Biochemist: An aspartate sits among aromatic side chains on a strand of our target, a DUF4440 domain-containing protein from Eubacteriales Family XII. The binder is a nanobody, numbered sequentially.

Target: MERSLDQIRKDIDKGNAKWIQAWKNQDSVALSNAFHPNGAILTDGGAMMHGRKEIAEGIGQTMKRIGRAVFTIETIDVYHVDGDIYEKGKYTLTTEHTEDSSGNFVVVWKYGEDGELYFYRDIGI

Starting nanobody: QVQLQESGGGLVQAGGSLRLSCAVSGITISKAALYWYRQAPGKQRELVAIIRSGDRTNYADSAKGRFTISRDNTKNTVYLQMDNLKPEDTAVYYCNAKEYRFGYWGQGTQVTVSS

A model of the two together, with the target as the first chain:
């Protein structure tokens, strides 16, 4: 079933809320479950965490190092082209143990077989 | 706790060489992106060199052919070999490591190149 852009935007907001809450709670399992089973994080170092297990393990180590993290997310553009859903946005980030930061992001989203929208590719820039 | 400590800076005559080191503790550098930046007085901090996973490297135009970034994963240390130094290379050089979206900075080391 095709979904409207309004519905896709609401589903993106729901997924971003899961992201924000997982970082705030230092809950790497909750974070990994916000990703599609075949989802991946591509880091600036070129390493990839592929699949929920690698994401939970890798991000879990990061959460221990940085402490509690508070993201804000502002969606700027959403593109739905040939079944692909792309979000361009801005984030801010405050942590216990690192400098505050902010920046732009691009995320690819994918609906799962359960009809829920998941992070599919999180591209660190 | 993550710490980056730069060393190897100093005063050198134009045409000379220096090797900067950045000792990293608290994260494993083999999976991180490592950067050297520099900041001259009155200027913005600028990127000099990057080394990524798989030892892929990138350089600013001002550094190409003269500077080499490298790392030793067994010592968890990243290096910047600087050859044919020029007075305009005078700056504080900073090591930076990024893990996902989280960056860590060293305190910097001064490089002064006299004519």

How do they meet?

Structural biologist: All structures and outcomes here are computed, not measured. That aspartate, D122, engages the binder's Y100 and R101 in CDR3, while neighbouring F102 nestles among mostly hydrophobic target residues. On the flanks, the binder's E99 pairs with target R65, and its R52 with target D44.

Biochemist: Each trial puts swaps into the incumbent, the best binder so far. Evaluate Y100->A/F102->M: better, worse or equivalent?

Structural biologist: A worse binder, by prediction. Y100 lay against the target's W19 and I41 and hydrogen-bonded to D122; F102 touched W23, T62, I66, L93 and T95. The variant cannot be placed reliably. Losing the rings probably leaves space unfilled, but neither swap can be singled out.

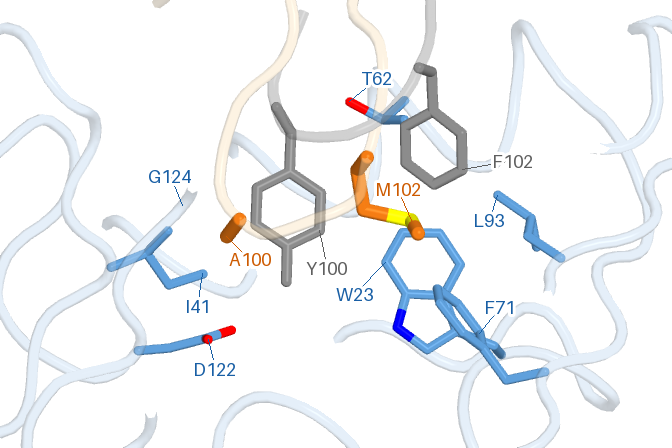
Y100->A/F102->M near target W23, I41, L93 and D122, with old side chains gray, new ones orange and target residues blue. Only one of the repeated predictions is pictured each time, with dashes for its possible hydrogen bonds; the description keeps to bonds found in a majority of the models.

Biochemist: How would you tag E99->F/R101->Y?

Structural biologist: A predicted tie, so the incumbent stays. F99 trades the R65 salt bridge for contact with target T43. Y101 replaces the D122 salt bridge with a hydrogen bond, keeps Y91 and adds target W19, F71 and G124. Extra packing may offset the lost charge pairs.

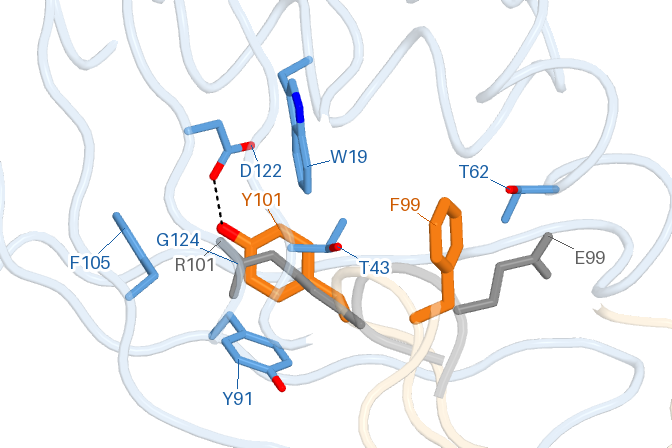
E99->F/R101->Y with target W19, T43, Y91 and D122.

Biochemist: Does binding rise after R52->L, in CDR2?

Structural biologist: No, it is predicted to fall. Leucine cannot reproduce arginine's salt bridge to D44 on a target loop, though without a dependable pose the cause is uncertain.

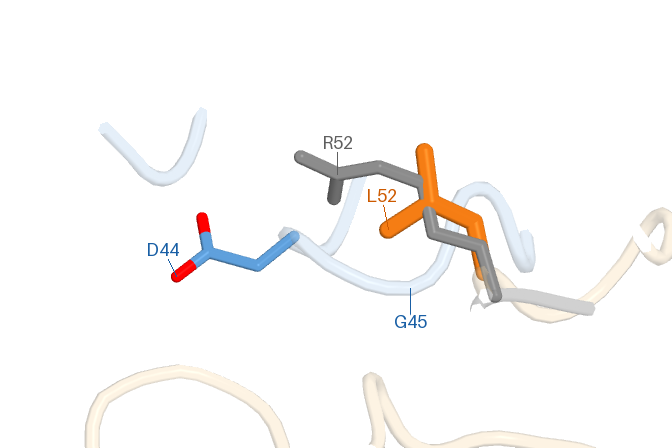
R52->L beside target D44 and G45.

Biochemist: Does E99->Q strengthen the hold?

Structural biologist: No, modelled binding weakens, and the placement becomes uncertain. Glutamine keeps glutamate's shape without its charge, which suggests the pairing with R65 matters.

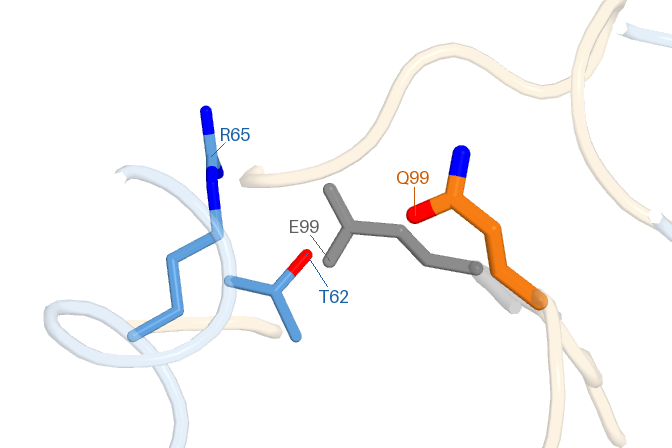
E99->Q near target T62 and R65.

Biochemist: After E99->R, how well does it bind?

Structural biologist: Probably less well, the prediction says. No clear pose emerges, but a positive side chain replacing R65's partner would plausibly repel it.

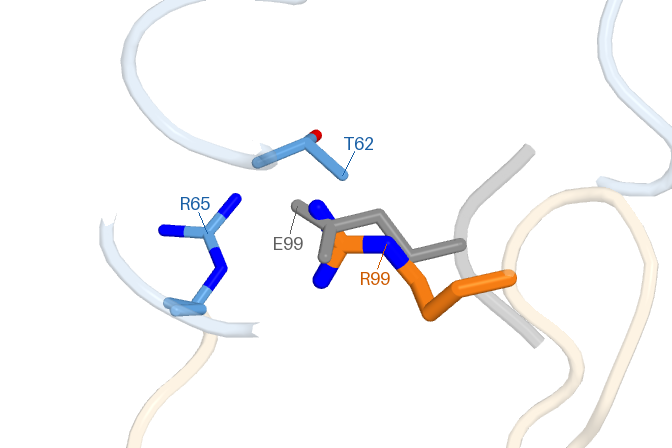
E99->R, laid onto the earlier design's pose, near target T62 and R65.

Biochemist: Is E99->V better, worse or equivalent?

Structural biologist: Computed to be worse, again with no trustworthy arrangement. Short, nonpolar valine has neither the reach nor the charge for that salt bridge.

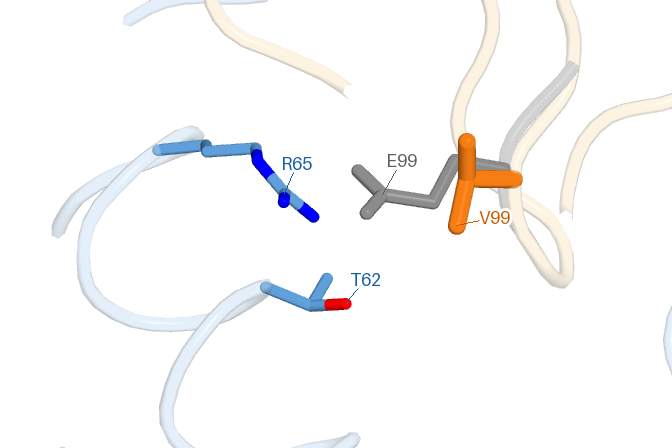
E99->V near target T62 and R65.

Biochemist: What tag does A32->L get, in CDR1?

Structural biologist: Far better in the prediction, and it becomes the incumbent. Alanine and leucine both merely graze target G45, while the binder's F102 gains target F71. Leucine might steady the binder's loops, but the contacts don't explain so large a gain.

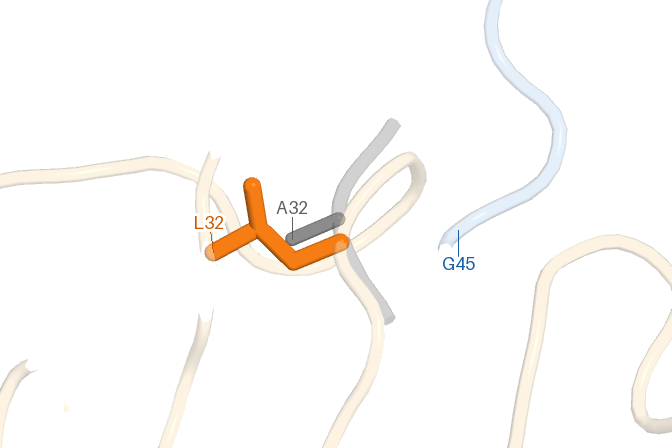
A32->L beside target G45.

Biochemist: With L32 in place, does binding rise after E99->F?

Structural biologist: No, the computed binding falls steeply. In this incumbent E99 hydrogen-bonds to target T62 as well as pairing with R65. Phenylalanine can do neither, and gives no credible pose. Its earlier tie came alongside R101->Y, which may have masked a cost.

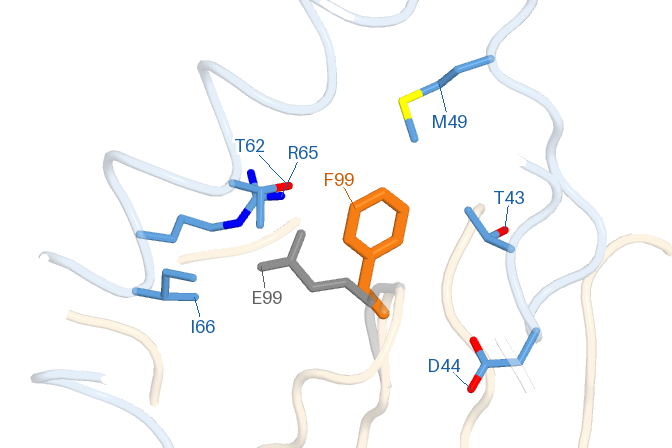
E99->F among target T43, T62, R65 and I66.

Biochemist: Does K31->R, also in CDR1, tighten the grip?

Structural biologist: No, predicted binding stays roughly level, so K31 remains. Both long, positive side chains rest against target A47, with no new partner for arginine.

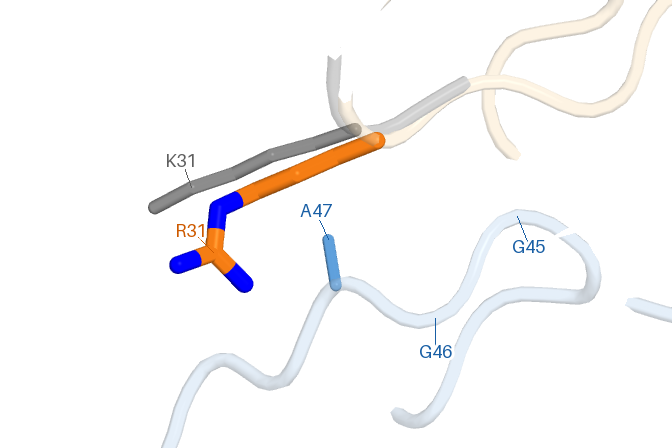
K31->R beside target G45, G46 and A47.

Biochemist: How well does it bind after R101->F?

Structural biologist: Probably better, going by the model, and F101 is carried forward. Arginine touched Y91, paired with D122 and hydrogen-bonded to the target's I123 backbone. Phenylalanine gives up those polar links but meets W19, F71 and Y91, while the binder's Y100 gains T43 and I59. This aromatic patch seems to value a ring above a charge.

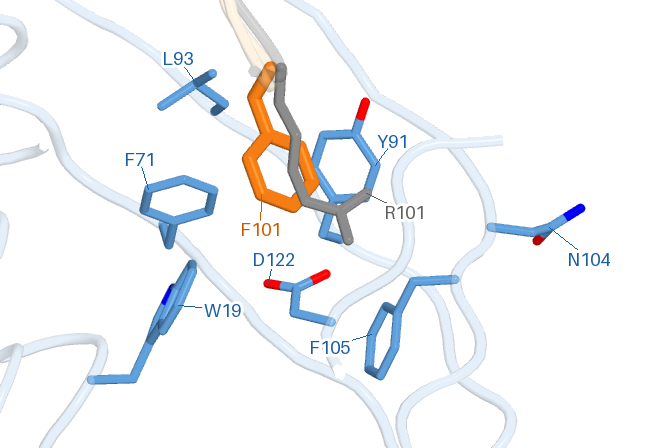
R101->F among target W19, F71, Y91 and D122.

Biochemist: How do you evaluate R52->I?

Structural biologist: Equivalent, as modelled, so R52 stays. The salt bridge goes, and isoleucine only brushes D44. That bridge is apparently dispensable here, so its loss may not fully explain leucine's result in the starting design.

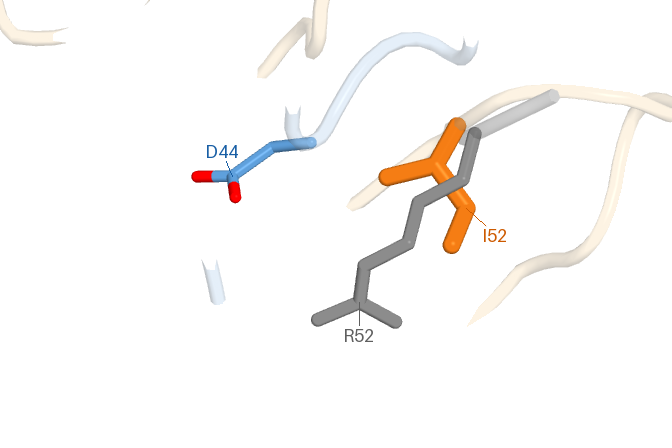
R52->I beside target D44.

Biochemist: And your tag for Y100->D?

Structural biologist: Predicted far worse. Tyrosine spanned the target's W19, W23, I41, T43 and I59 and hydrogen-bonded to D122. Aspartate yields no settled pose; it would presumably put a negative charge in greasy surroundings, near another carboxylate.

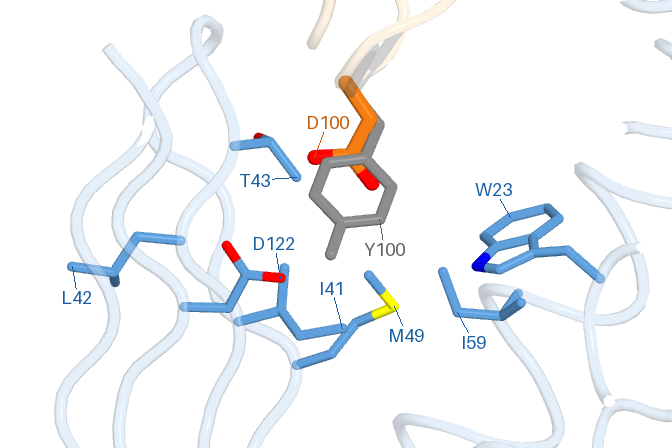
Y100->D among target W23, I41, I59 and D122.

Biochemist: Does binding go up with R52->L/F101->W?

Structural biologist: No, it drops sharply in the prediction. L52 loses the bridge and scarcely reaches D44. W101 keeps W19 but exchanges F71 and Y91 for D122 and G124. The binder's Y100 shifts toward target M49 and T62, losing W23, I41 and its D122 hydrogen bond. The bulkier ring may crowd its neighbour, though leucine could share the blame.

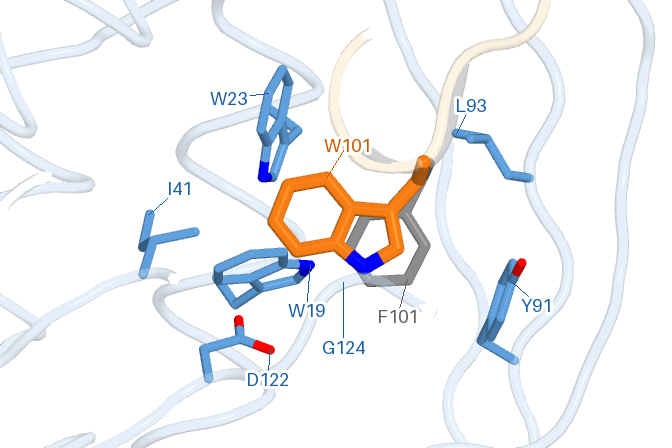
F101->W among target W19, Y91, D122 and G124.

Biochemist: Does R52->K/F101->Y strengthen the hold?

Structural biologist: Yes, predicted binding strengthens, making this the incumbent. K52 preserves the D44 salt bridge and also lies against that residue. Y101 retains W19, F71 and Y91 and adds a hydrogen bond to D122, although Y100 loses T43. Both changes look chemically apt, but the credit cannot be divided.

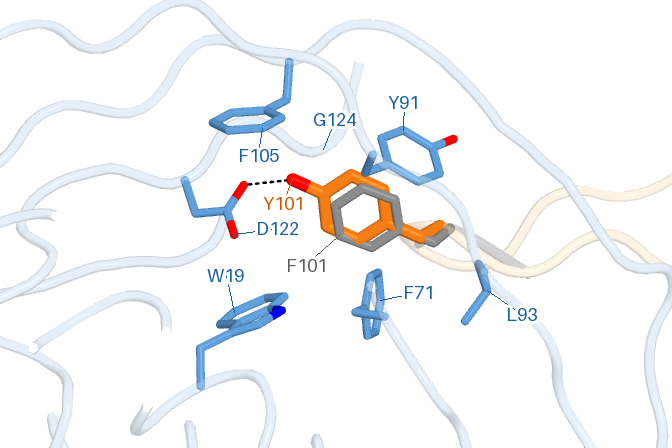
F101->Y among target W19, F71, Y91 and D122.

Biochemist: On that background, how does it bind after E99->Q?

Structural biologist: Much less well, the model suggests, with no reliable placement. Glutamine could in principle still hydrogen-bond to T62, so the missing charge opposite R65 is the likelier cause.

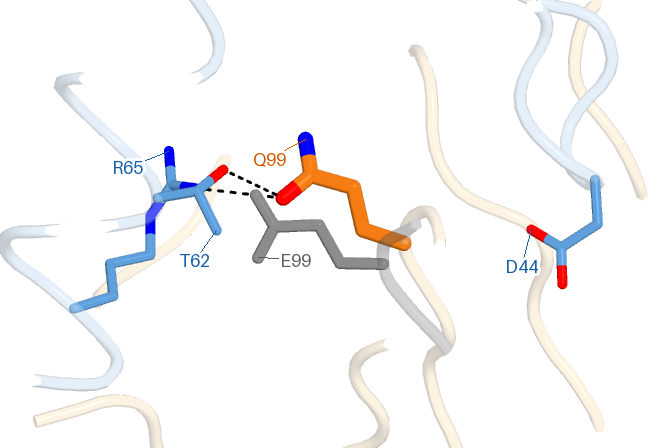
E99->Q near target D44, T62 and R65.

Biochemist: Is F102->L better, worse or equivalent?

Structural biologist: Far worse, by prediction. Leucine keeps the target's I66 and L93 but loses W23, T62, F71 and T95. The binder's S53 also loses its backbone hydrogen bond with D44, and new Y101 contacts don't compensate. The pocket appears to need a broad ring, beyond mere hydrophobicity.

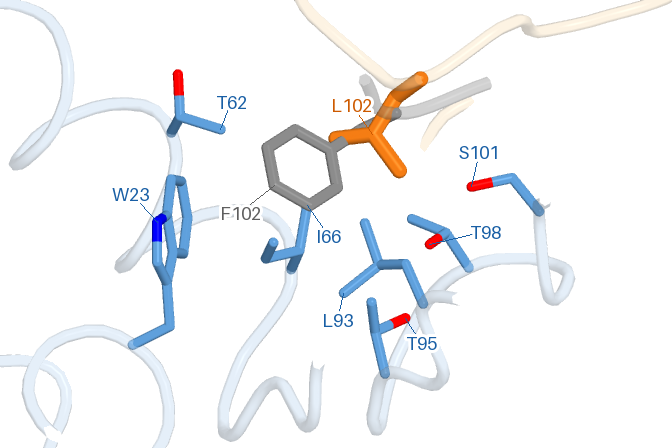
F102->L among target W23, I66, L93 and T95.

Biochemist: Which tag fits E99->Y?

Structural biologist: Far worse, as computed. Tyrosine abandons T62 and R65 for T43. The hydrogen bonds around target D44 and G45 rearrange, and the binder's K52 packs less closely there. Even with Y101 present, a ring seems a poor substitute for glutamate on this background.

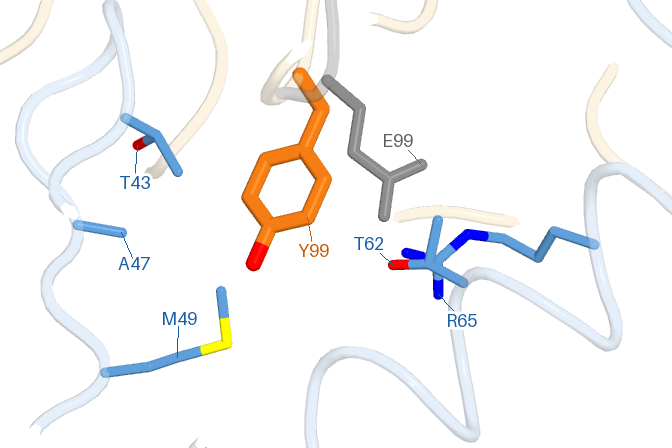
E99->Y among target T43, M49, T62 and R65.

Biochemist: Which design is best overall?

Structural biologist: The one carrying A32->L/R52->K/R101->Y. It is predicted to bind far better than the start, with moderate confidence in its interface.

Final nanobody: QVQLQESGGGLVQAGGSLRLSCAVSGITISKLALYWYRQAPGKQRELVAIIKSGDRTNYADSAKGRFTISRDNTKNTVYLQMDNLKPEDTAVYYCNAKEYYFGYWGQGTQVTVSS

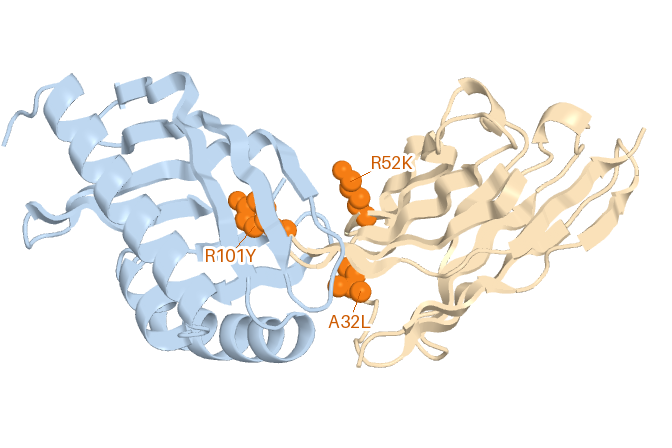
The final complex, target pale blue and binder pale orange, with side chains that differ from the start as orange spheres.

Biochemist: So what does this target want?

Structural biologist: The predictions favor an aromatic run in the binder's CDR3. Y100 covers target W23, I41 and I59, and a phenylalanine or tyrosine at 101 meets W19, F71 and Y91; tyrosines at both positions can hydrogen-bond to D122. F102 fills the pocket around W23, I66 and L93. Beside them, glutamate at 99 suits target T62 and R65.

Leucine is favored at binder position 32, for unclear reasons. Lysine or arginine at 52 complements target D44, though isoleucine is tolerated, and either positive residue serves at 31. The predictions argue against removing the negative charge at 99, shrinking the rings at 100 or 102, and leucine at 52, alone or together with tryptophan at 101.